A nanobody against a NIPSNAP domain-containing protein

The target is a NIPSNAP domain-containing protein, or possibly one domain of it. Its site is mostly helical, with alanines and leucines lying among charged and polar side chains.

Target sequence: MITCHLKYVIDPYQLPAFEAYGKLWIDLVNRMGGVHHGYFLPSEGANNIAYALFSFESLAAYEQYRTASQTDPECIAAFALAEQQRFILSYERSFLRPMLG

Starting nanobody: QVQLQESGGGLVQAGGSLRLSCTTSGFTSGILFLSWFRQAPGEEREFVGAILTIDDGTYYADSVKGRFTISRDNAKNTFYLQMNSLKTEDTAVYYCAAYKESSSRRSRGKSPFYWGQGTQVTVSS

A model of the two together, with the target as the first chain:
Amino acid sequence: MITCHLKYVIDPYQLPAFEAYGKLWIDLVNRMGGVHHGYFLPSEGANNIAYALFSFESLAAYEQYRTASQTDPECIAAFALAEQQRFILSYERSFLRPMLG
Amino acid sequence: QVQLQESGGGLVQAGGSLRLSCTTSGFTSGILFLSWFRQAPGEEREFVGAILTIDDGTYYADSVKGRFTISRDNAKNTFYLQMNSLKTEDTAVYYCAAYKESSSRRSRGKSPFYWGQGTQVTVSS
Repeated sequence: MITCHLKYVIDPYQLPAFEAYGKLWIDLVNRMGGVHHGYFLPSEGANNIAYALFSFESLAAYEQYRTASQTDPECIAAFALAEQQRFILSYERSFLRPMLG
Repeated sequence: QVQLQESGGGLVQAGGSLRLSCTTSGFTSGILFLSWFRQAPGEEREFVGAILTIDDGTYYADSVKGRFTISRDNAKNTFYLQMNSLKTEDTAVYYCAAYKESSSRRSRGKSPFYWGQGTQVTVSS
């Protein structure tokens, strides 16, 4: 089991669009063999930092997911949203060993 | 009961125009995304464009950008795909698909979109 941790720097004036993107990706990751642990949105502190966590069985499974997503029509629709609205300014992706209980 | 129904497909000459409709019902929490897809015979389903309902922002595949426009009429629960400057390569079955704002079903292996049955568009040269 491997957990992908994403730290997003977002446009705080486009938070509703980022939330819509996150809701869609929770369902898409779950459809494509992952387990999404959710998005964590700005609350107190910085107004433009968000996180997401999701897991796959292995890095190989994650790679297969990433490859499949590039031709999956529903994933492409989600990518188009982010690419054309530009609410994600940058991100940092890390892979962690989960200890979920 | 969630339902989507496409209409407005047909035969049109290259360079012509056609407007597709997607009538929606049963979305109690509302639609967050309405997307249009198409599938030509023997090919995989292709993204065409979408509308995000929170701000009516629209997004298009490069192959249709500048020629196709998505809009909606909330009073009629209907979304539109206006297709202009049609080409023979636009020939396909066109589907609308909706992602509702508050989905309670997050089943593994299942699409989070609700799909219509499709409408045929044929562009003759």

The site takes in two stretches of the target, Pro16 to Gly33 and Thr71 to Gln85. Numbering runs sequentially along each chain, not by an antibody scheme. Nothing here has been measured: the structures and binding effects are all computed. Each step makes one or more edits to the nanobody and is compared with the working design, the best variant up to that point.

1. Phe113Met changes a CDR3 residue whose ring rests against the target's Leu24 and Glu74. The variant is a poorer predicted binder, so the start remains the working design. Methionine still reaches Glu74 but loses Leu24, which suggests that a flexible chain covers this nonpolar spot less well than a broad ring.

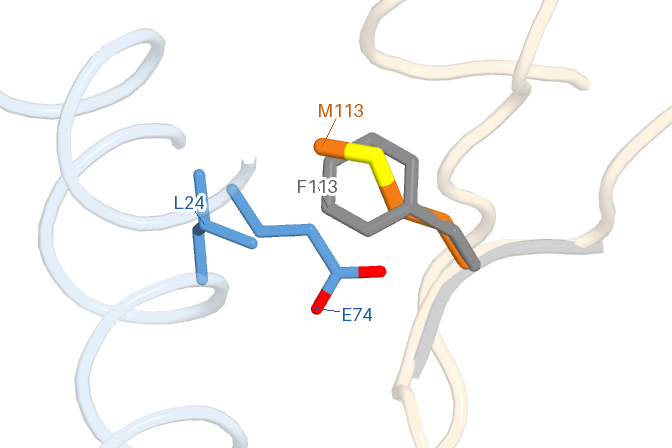
Phe113Met beside target Leu24 and Glu74, with the old side chain gray, the new one orange and the target's residues blue. Throughout, dashed lines are the polar contacts of just the one model drawn; the text follows the consensus of the predictions, so the two can differ.

2. Tyr59Thr replaces a CDR2 tyrosine that lies against target Leu81, Gln84 and Gln85 and hydrogen-bonds to Gln85. This gives a better predicted binder, which becomes the working design. Threonine keeps that bond and sits against target Ala80, Leu81 and Gln84, while the backbone of the nanobody's Thr58 gains a bond to Gln85. The shorter side chain probably lets the strand settle more snugly against the helix.

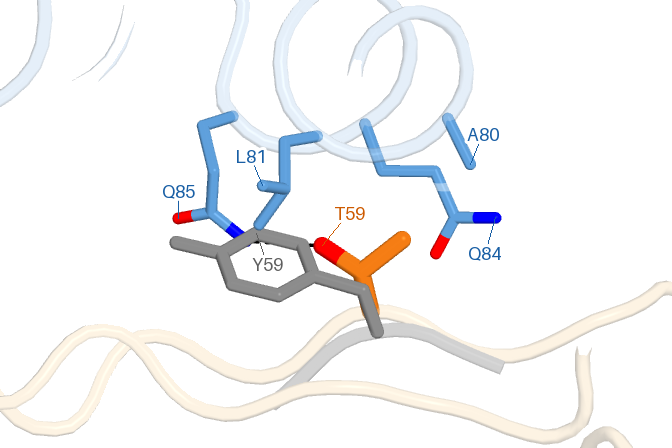
Tyr59Thr with target Ala80, Leu81, Gln84 and Gln85.

3. Thr59Tyr/Pro112Thr exchanges the threonine bonded to target Gln85, along with a CDR3 proline that touches target Asp27 and Leu28. Predicted binding is poorer, and neither edit is kept. Tyr59 and Thr58 make no bond to Gln85, while Thr112 gives up Asp27 and hydrogen-bonds to target Arg31 and Glu74. Undoing step 2 could account for the decline, so the proline's share is uncertain.

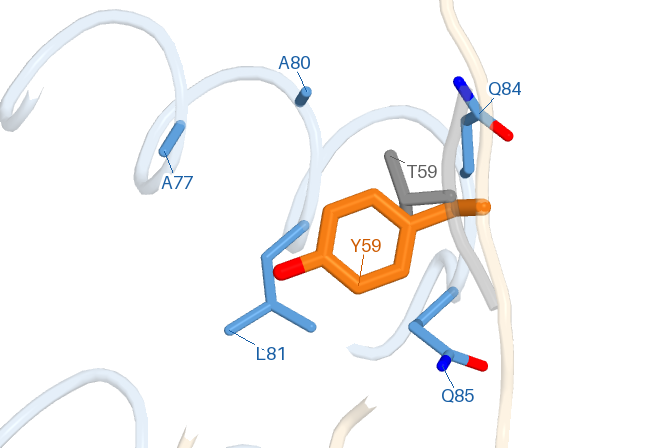
Thr59Tyr with target Ala77, Ala80, Leu81, Gln84 and Gln85.

4. Thr59Tyr/Pro112Ser again replaces the threonine by target Gln85 and the proline by target Asp27 and Leu28. The result is a far poorer predicted binder and is set aside. The nanobody cannot be placed reliably, so there are no contacts to interpret. Only residue 112 differs from step 3, and serine may offer too little nonpolar surface for Leu28, which both proline and threonine reach.

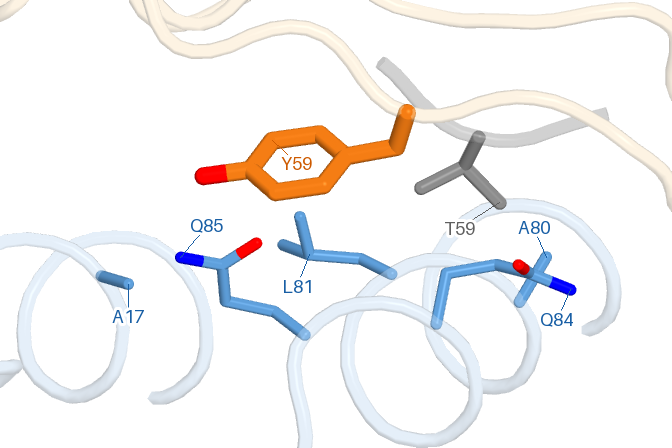
Thr59Tyr with target Ala17, Ala80, Leu81, Gln84 and Gln85.

5. Leu52Phe/Arg106Tyr alters a CDR2 leucine in contact with target Ala17 and Leu81, and a CDR3 arginine that grazes target Asp27 and Asn30. The pair makes a much poorer predicted binder and is dropped. Phe52 adds target Ala20 and Gln85, but the hydrogen bonds from nanobody residues 58 to 60 to target Gln84 and Gln85 disappear. Tyr106 stays marginal. The ring at 52 may wedge the strand off the helix, though the edits are not separated.

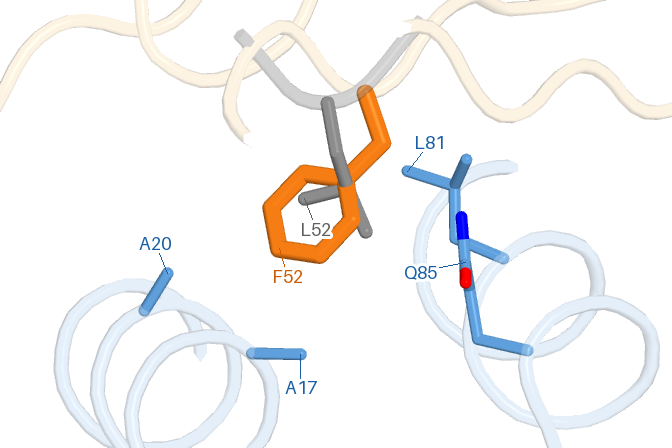
Leu52Phe among target Ala17, Ala20, Leu81 and Gln85.

6. Leu32Asp/Lys110Asp puts acids in place of a CDR1 leucine resting on target Ala20 and a CDR3 lysine at the fringe of target Arg31. Predicted binding is about the same, and the working design stands. Asp32 only brushes target Lys23, and Asp110 hardly engages Arg31. Neither side chain seems to bear much of the load.

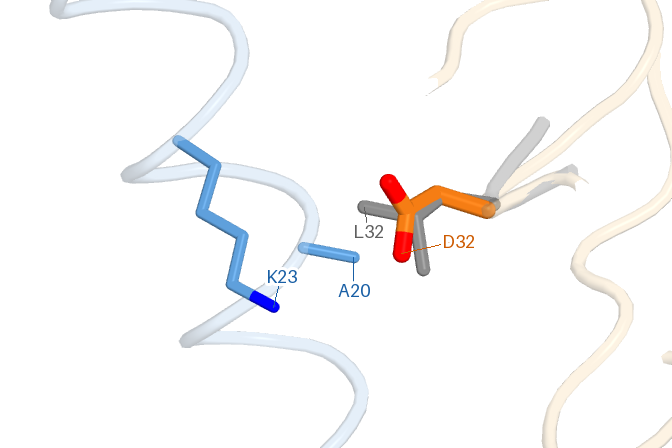
Leu32Asp near target Ala20 and Lys23.

7. Phe33Val/Lys110Gln changes the CDR1 ring that spans target Leu24 and Leu81, plus the same lysine near target Arg31. Together they yield a better predicted binder, and both are carried forward. Val33 retains only Leu81, the nanobody's Leu32 picks up target Lys23, and Gln110 remains peripheral. Phenylalanine may be too bulky between these helices, but a contribution from Gln110 cannot be excluded.

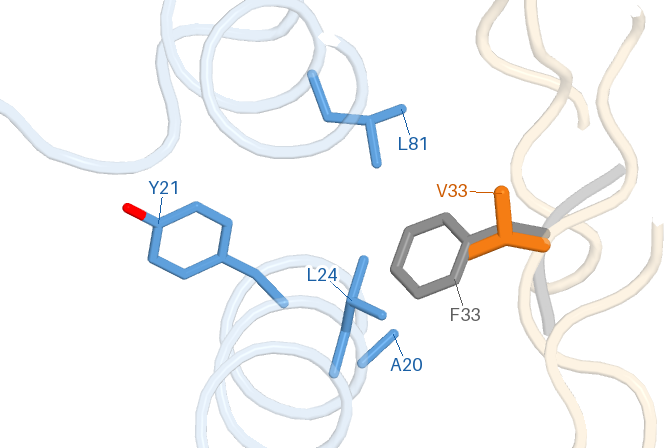
Phe33Val with target Ala20, Tyr21, Leu24 and Leu81.

8. Gly109Ser/Phe113Ile replaces a CDR3 glycine, bonded backbone to backbone with target Arg31, and the ring on target Leu24 and Glu74. This is a far poorer predicted binder and goes no further. Ser109 has no lasting contact, Ile113 misses Leu24, and the nanobody's Ser111 loses its hydrogen bond to Glu74. Glycine may permit a loop shape that serine disfavors, although either edit could unsettle this stretch.

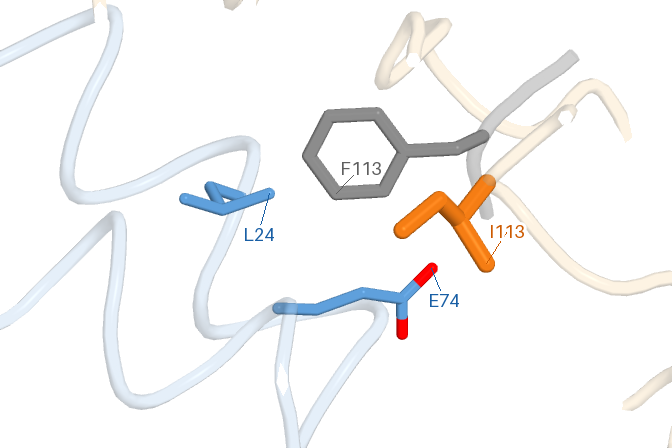
Phe113Ile beside target Leu24 and Glu74.

9. Gly57Thr/Glu101Trp edits a CDR2 glycine just within reach of target Gln85 and a CDR3 glutamate salt-bridged to target Lys23. The variant is a comparable predicted binder and is not adopted. Thr57 hydrogen-bonds to Gln85, and Trp101 trades the salt bridge for a place against target Lys23 and Ile26. Gains and losses may cancel, or these contacts may simply be worth little.

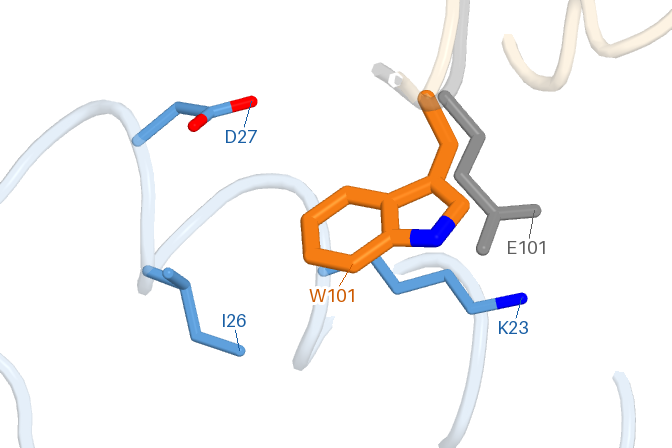
Glu101Trp with target Lys23, Ile26 and Asp27.

10. Val33Tyr/Phe113Lys swaps the valine on target Leu81 and the phenylalanine on target Leu24 and Glu74. A poorer predicted binder results, leaving the working design as it was. The nanobody shifts, and Tyr33 meets Leu24 instead of Leu81. Lys113 loses Leu24 and forms a salt bridge with Glu74, but also comes close to the target's positive Arg31. Both that repulsion and renewed bulk at 33 are plausible costs.

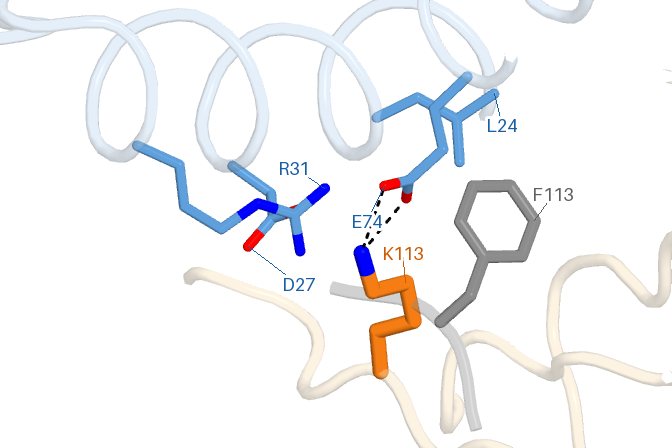
Phe113Lys with target Leu24, Asp27, Arg31 and Glu74.

11. Val33Ile/Glu101Ser changes the valine touching target Leu81 and the glutamate paired with target Lys23. The variant is a better predicted binder and takes over as the working design. Ile33 reaches both target Leu24 and Leu81, while Ser101 touches Lys23 without a salt bridge. Isoleucine probably links the leucines without the bulk of a ring, though the gain belongs to the two edits together.

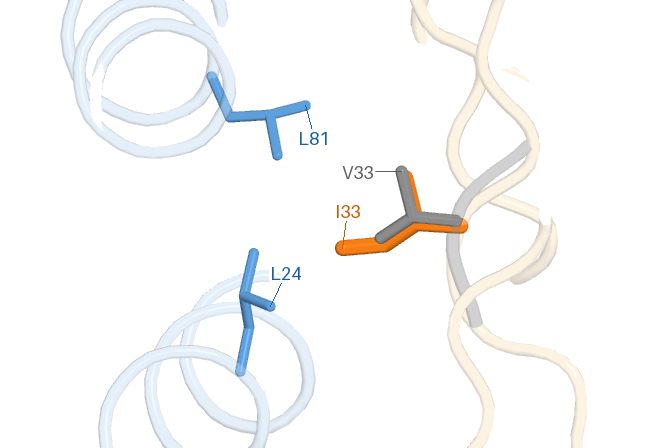
Val33Ile with target Leu24 and Leu81.

12. Leu32Asp, this time alone, replaces a leucine that now contacts target Ala20 and Lys23. Predicted binding hardly moves, and leucine stays. Aspartate forms a salt bridge with Lys23, which presumably just repays the lost nonpolar contact and the cost of drawing charges out of water.

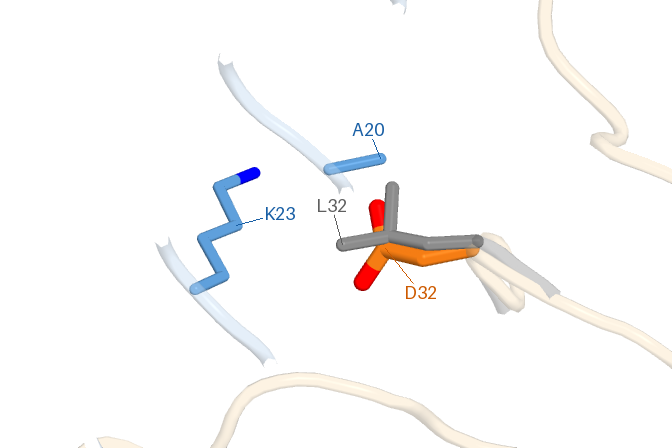
Leu32Asp beside target Ala20 and Lys23.

13. Arg105Tyr/Arg108Met replaces two CDR3 arginines, the first with no persistent partner and the second lying over target Gly33. The result is an equivalent predicted binder, so the arginines remain. Tyr105 likewise finds no partner, and Met108 keeps the contact with Gly33, which apparently needs no charge.

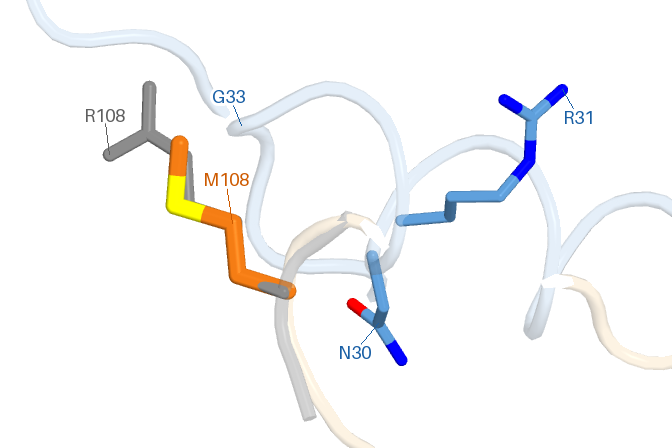
Arg108Met with target Asn30, Arg31 and Gly33.

14. Leu52Tyr/Ser111Arg alters the leucine now against target Leu81 and Gln85, and the serine hydrogen-bonded to target Glu74. Predicted binding is far poorer, and both edits are discarded. Tyr52 adds target Ala17 and Ala20, but the nanobody's Thr58 loses its bond to Gln85 and its Ile33 loses target Leu24. Arg111 forms salt bridges with target Asp72 and Glu74, yet approaches target Arg31. Crowding at 52 would echo step 5, and charge repulsion may add to it.

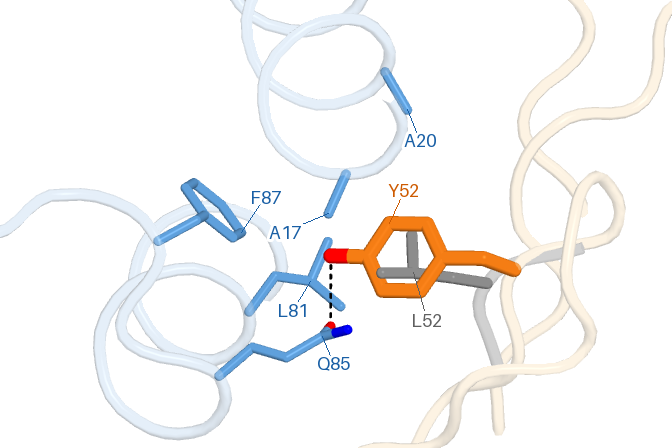
Leu52Tyr among target Ala17, Ala20, Leu81, Gln85 and Phe87.

15. Tyr99Ala/Arg105Gln changes the unengaged arginine and a CDR3 tyrosine that lies across target Lys23, Leu24 and Asp27, hydrogen-bonding to Asp27 and to the backbone of the other two. This makes a poorer predicted binder, which is not kept. Ala99 scarcely reaches Leu24, Gln105 stays free, and the nanobody's Ile33 and Phe113 both lose Leu24. The missing tyrosine is the likelier cause, since it supplies both nonpolar surface and hydrogen bonds.

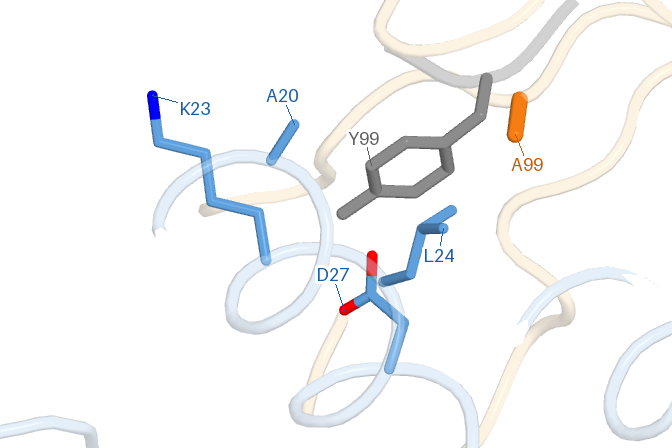
Tyr99Ala with target Ala20, Lys23, Leu24 and Asp27.

16. Thr59Val/Ser111Lys replaces the residues hydrogen-bonded to target Gln85 and Glu74, respectively. The variant is a much poorer predicted binder, and the working design holds. Valine covers much the same surface as threonine but has no hydroxyl for Gln85. Lys111 leaves Glu74 and lies against target Arg31, whose backbone bond to the nanobody's Gly109 is lost. The missing bonds and the neighboring positive charges probably matter, in unknown proportions.

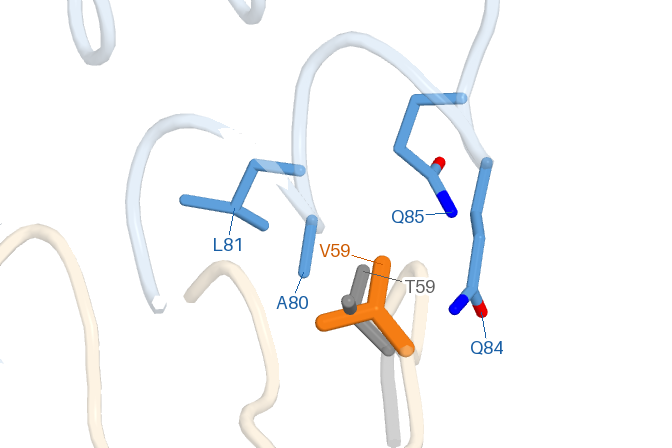
Thr59Val with target Ala80, Leu81, Gln84 and Gln85.

The best design overall comes from step 11 and carries Phe33Ile/Tyr59Thr/Glu101Ser/Lys110Gln. It is a far better predicted binder than the start, and its interface is modelled with confidence.

Final nanobody: QVQLQESGGGLVQAGGSLRLSCTTSGFTSGILILSWFRQAPGEEREFVGAILTIDDGTTYADSVKGRFTISRDNAKNTFYLQMNSLKTEDTAVYYCAAYKSSSSRRSRGQSPFYWGQGTQVTVSS

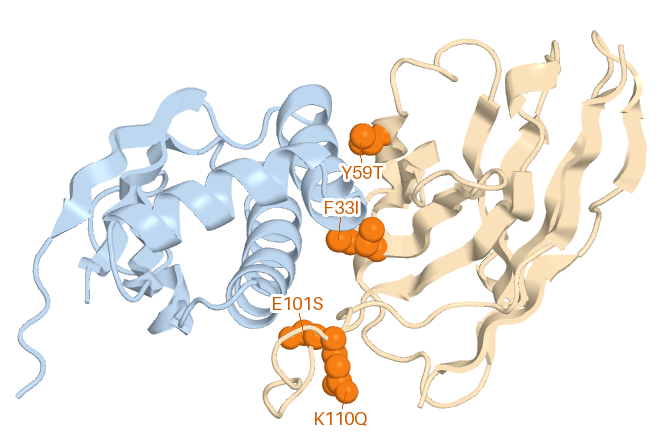
The whole final complex, with the target pale blue, the nanobody pale orange and the side chains that differ from the start as orange spheres.

Against this target, the predictions favor a close fit around its Leu24 and Leu81, secured by hydrogen bonds on either side. On the nanobody, that means a branched aliphatic residue at 33, leucine at 52 and threonine at 59. Thr59 is the one gain isolated by a single edit, and it goes with backbone bonds from its neighbors to target Gln84 and Gln85. In CDR3, the predictions favor the rings of Tyr99 and Phe113 over target Leu24, Pro112 against target Leu28, Gly109 at target Arg31, and the small hydroxyl side chain of Ser111 at target Glu74. The framework's Phe37, Phe47 and Trp115 also meet the target, but were never varied.

Nanobody positions 32, 57, 101, 105, 108 and 110 appear tolerant. Mostly on the evidence of paired edits, the predictions disfavor aromatic rings at 33 and 52, positive charges at 111 and 113 near target Arg31, and removal of the hydrogen-bonding side chains at 59, 99 and 111. A new contact or salt bridge is not expected to help binding if it displaces this core.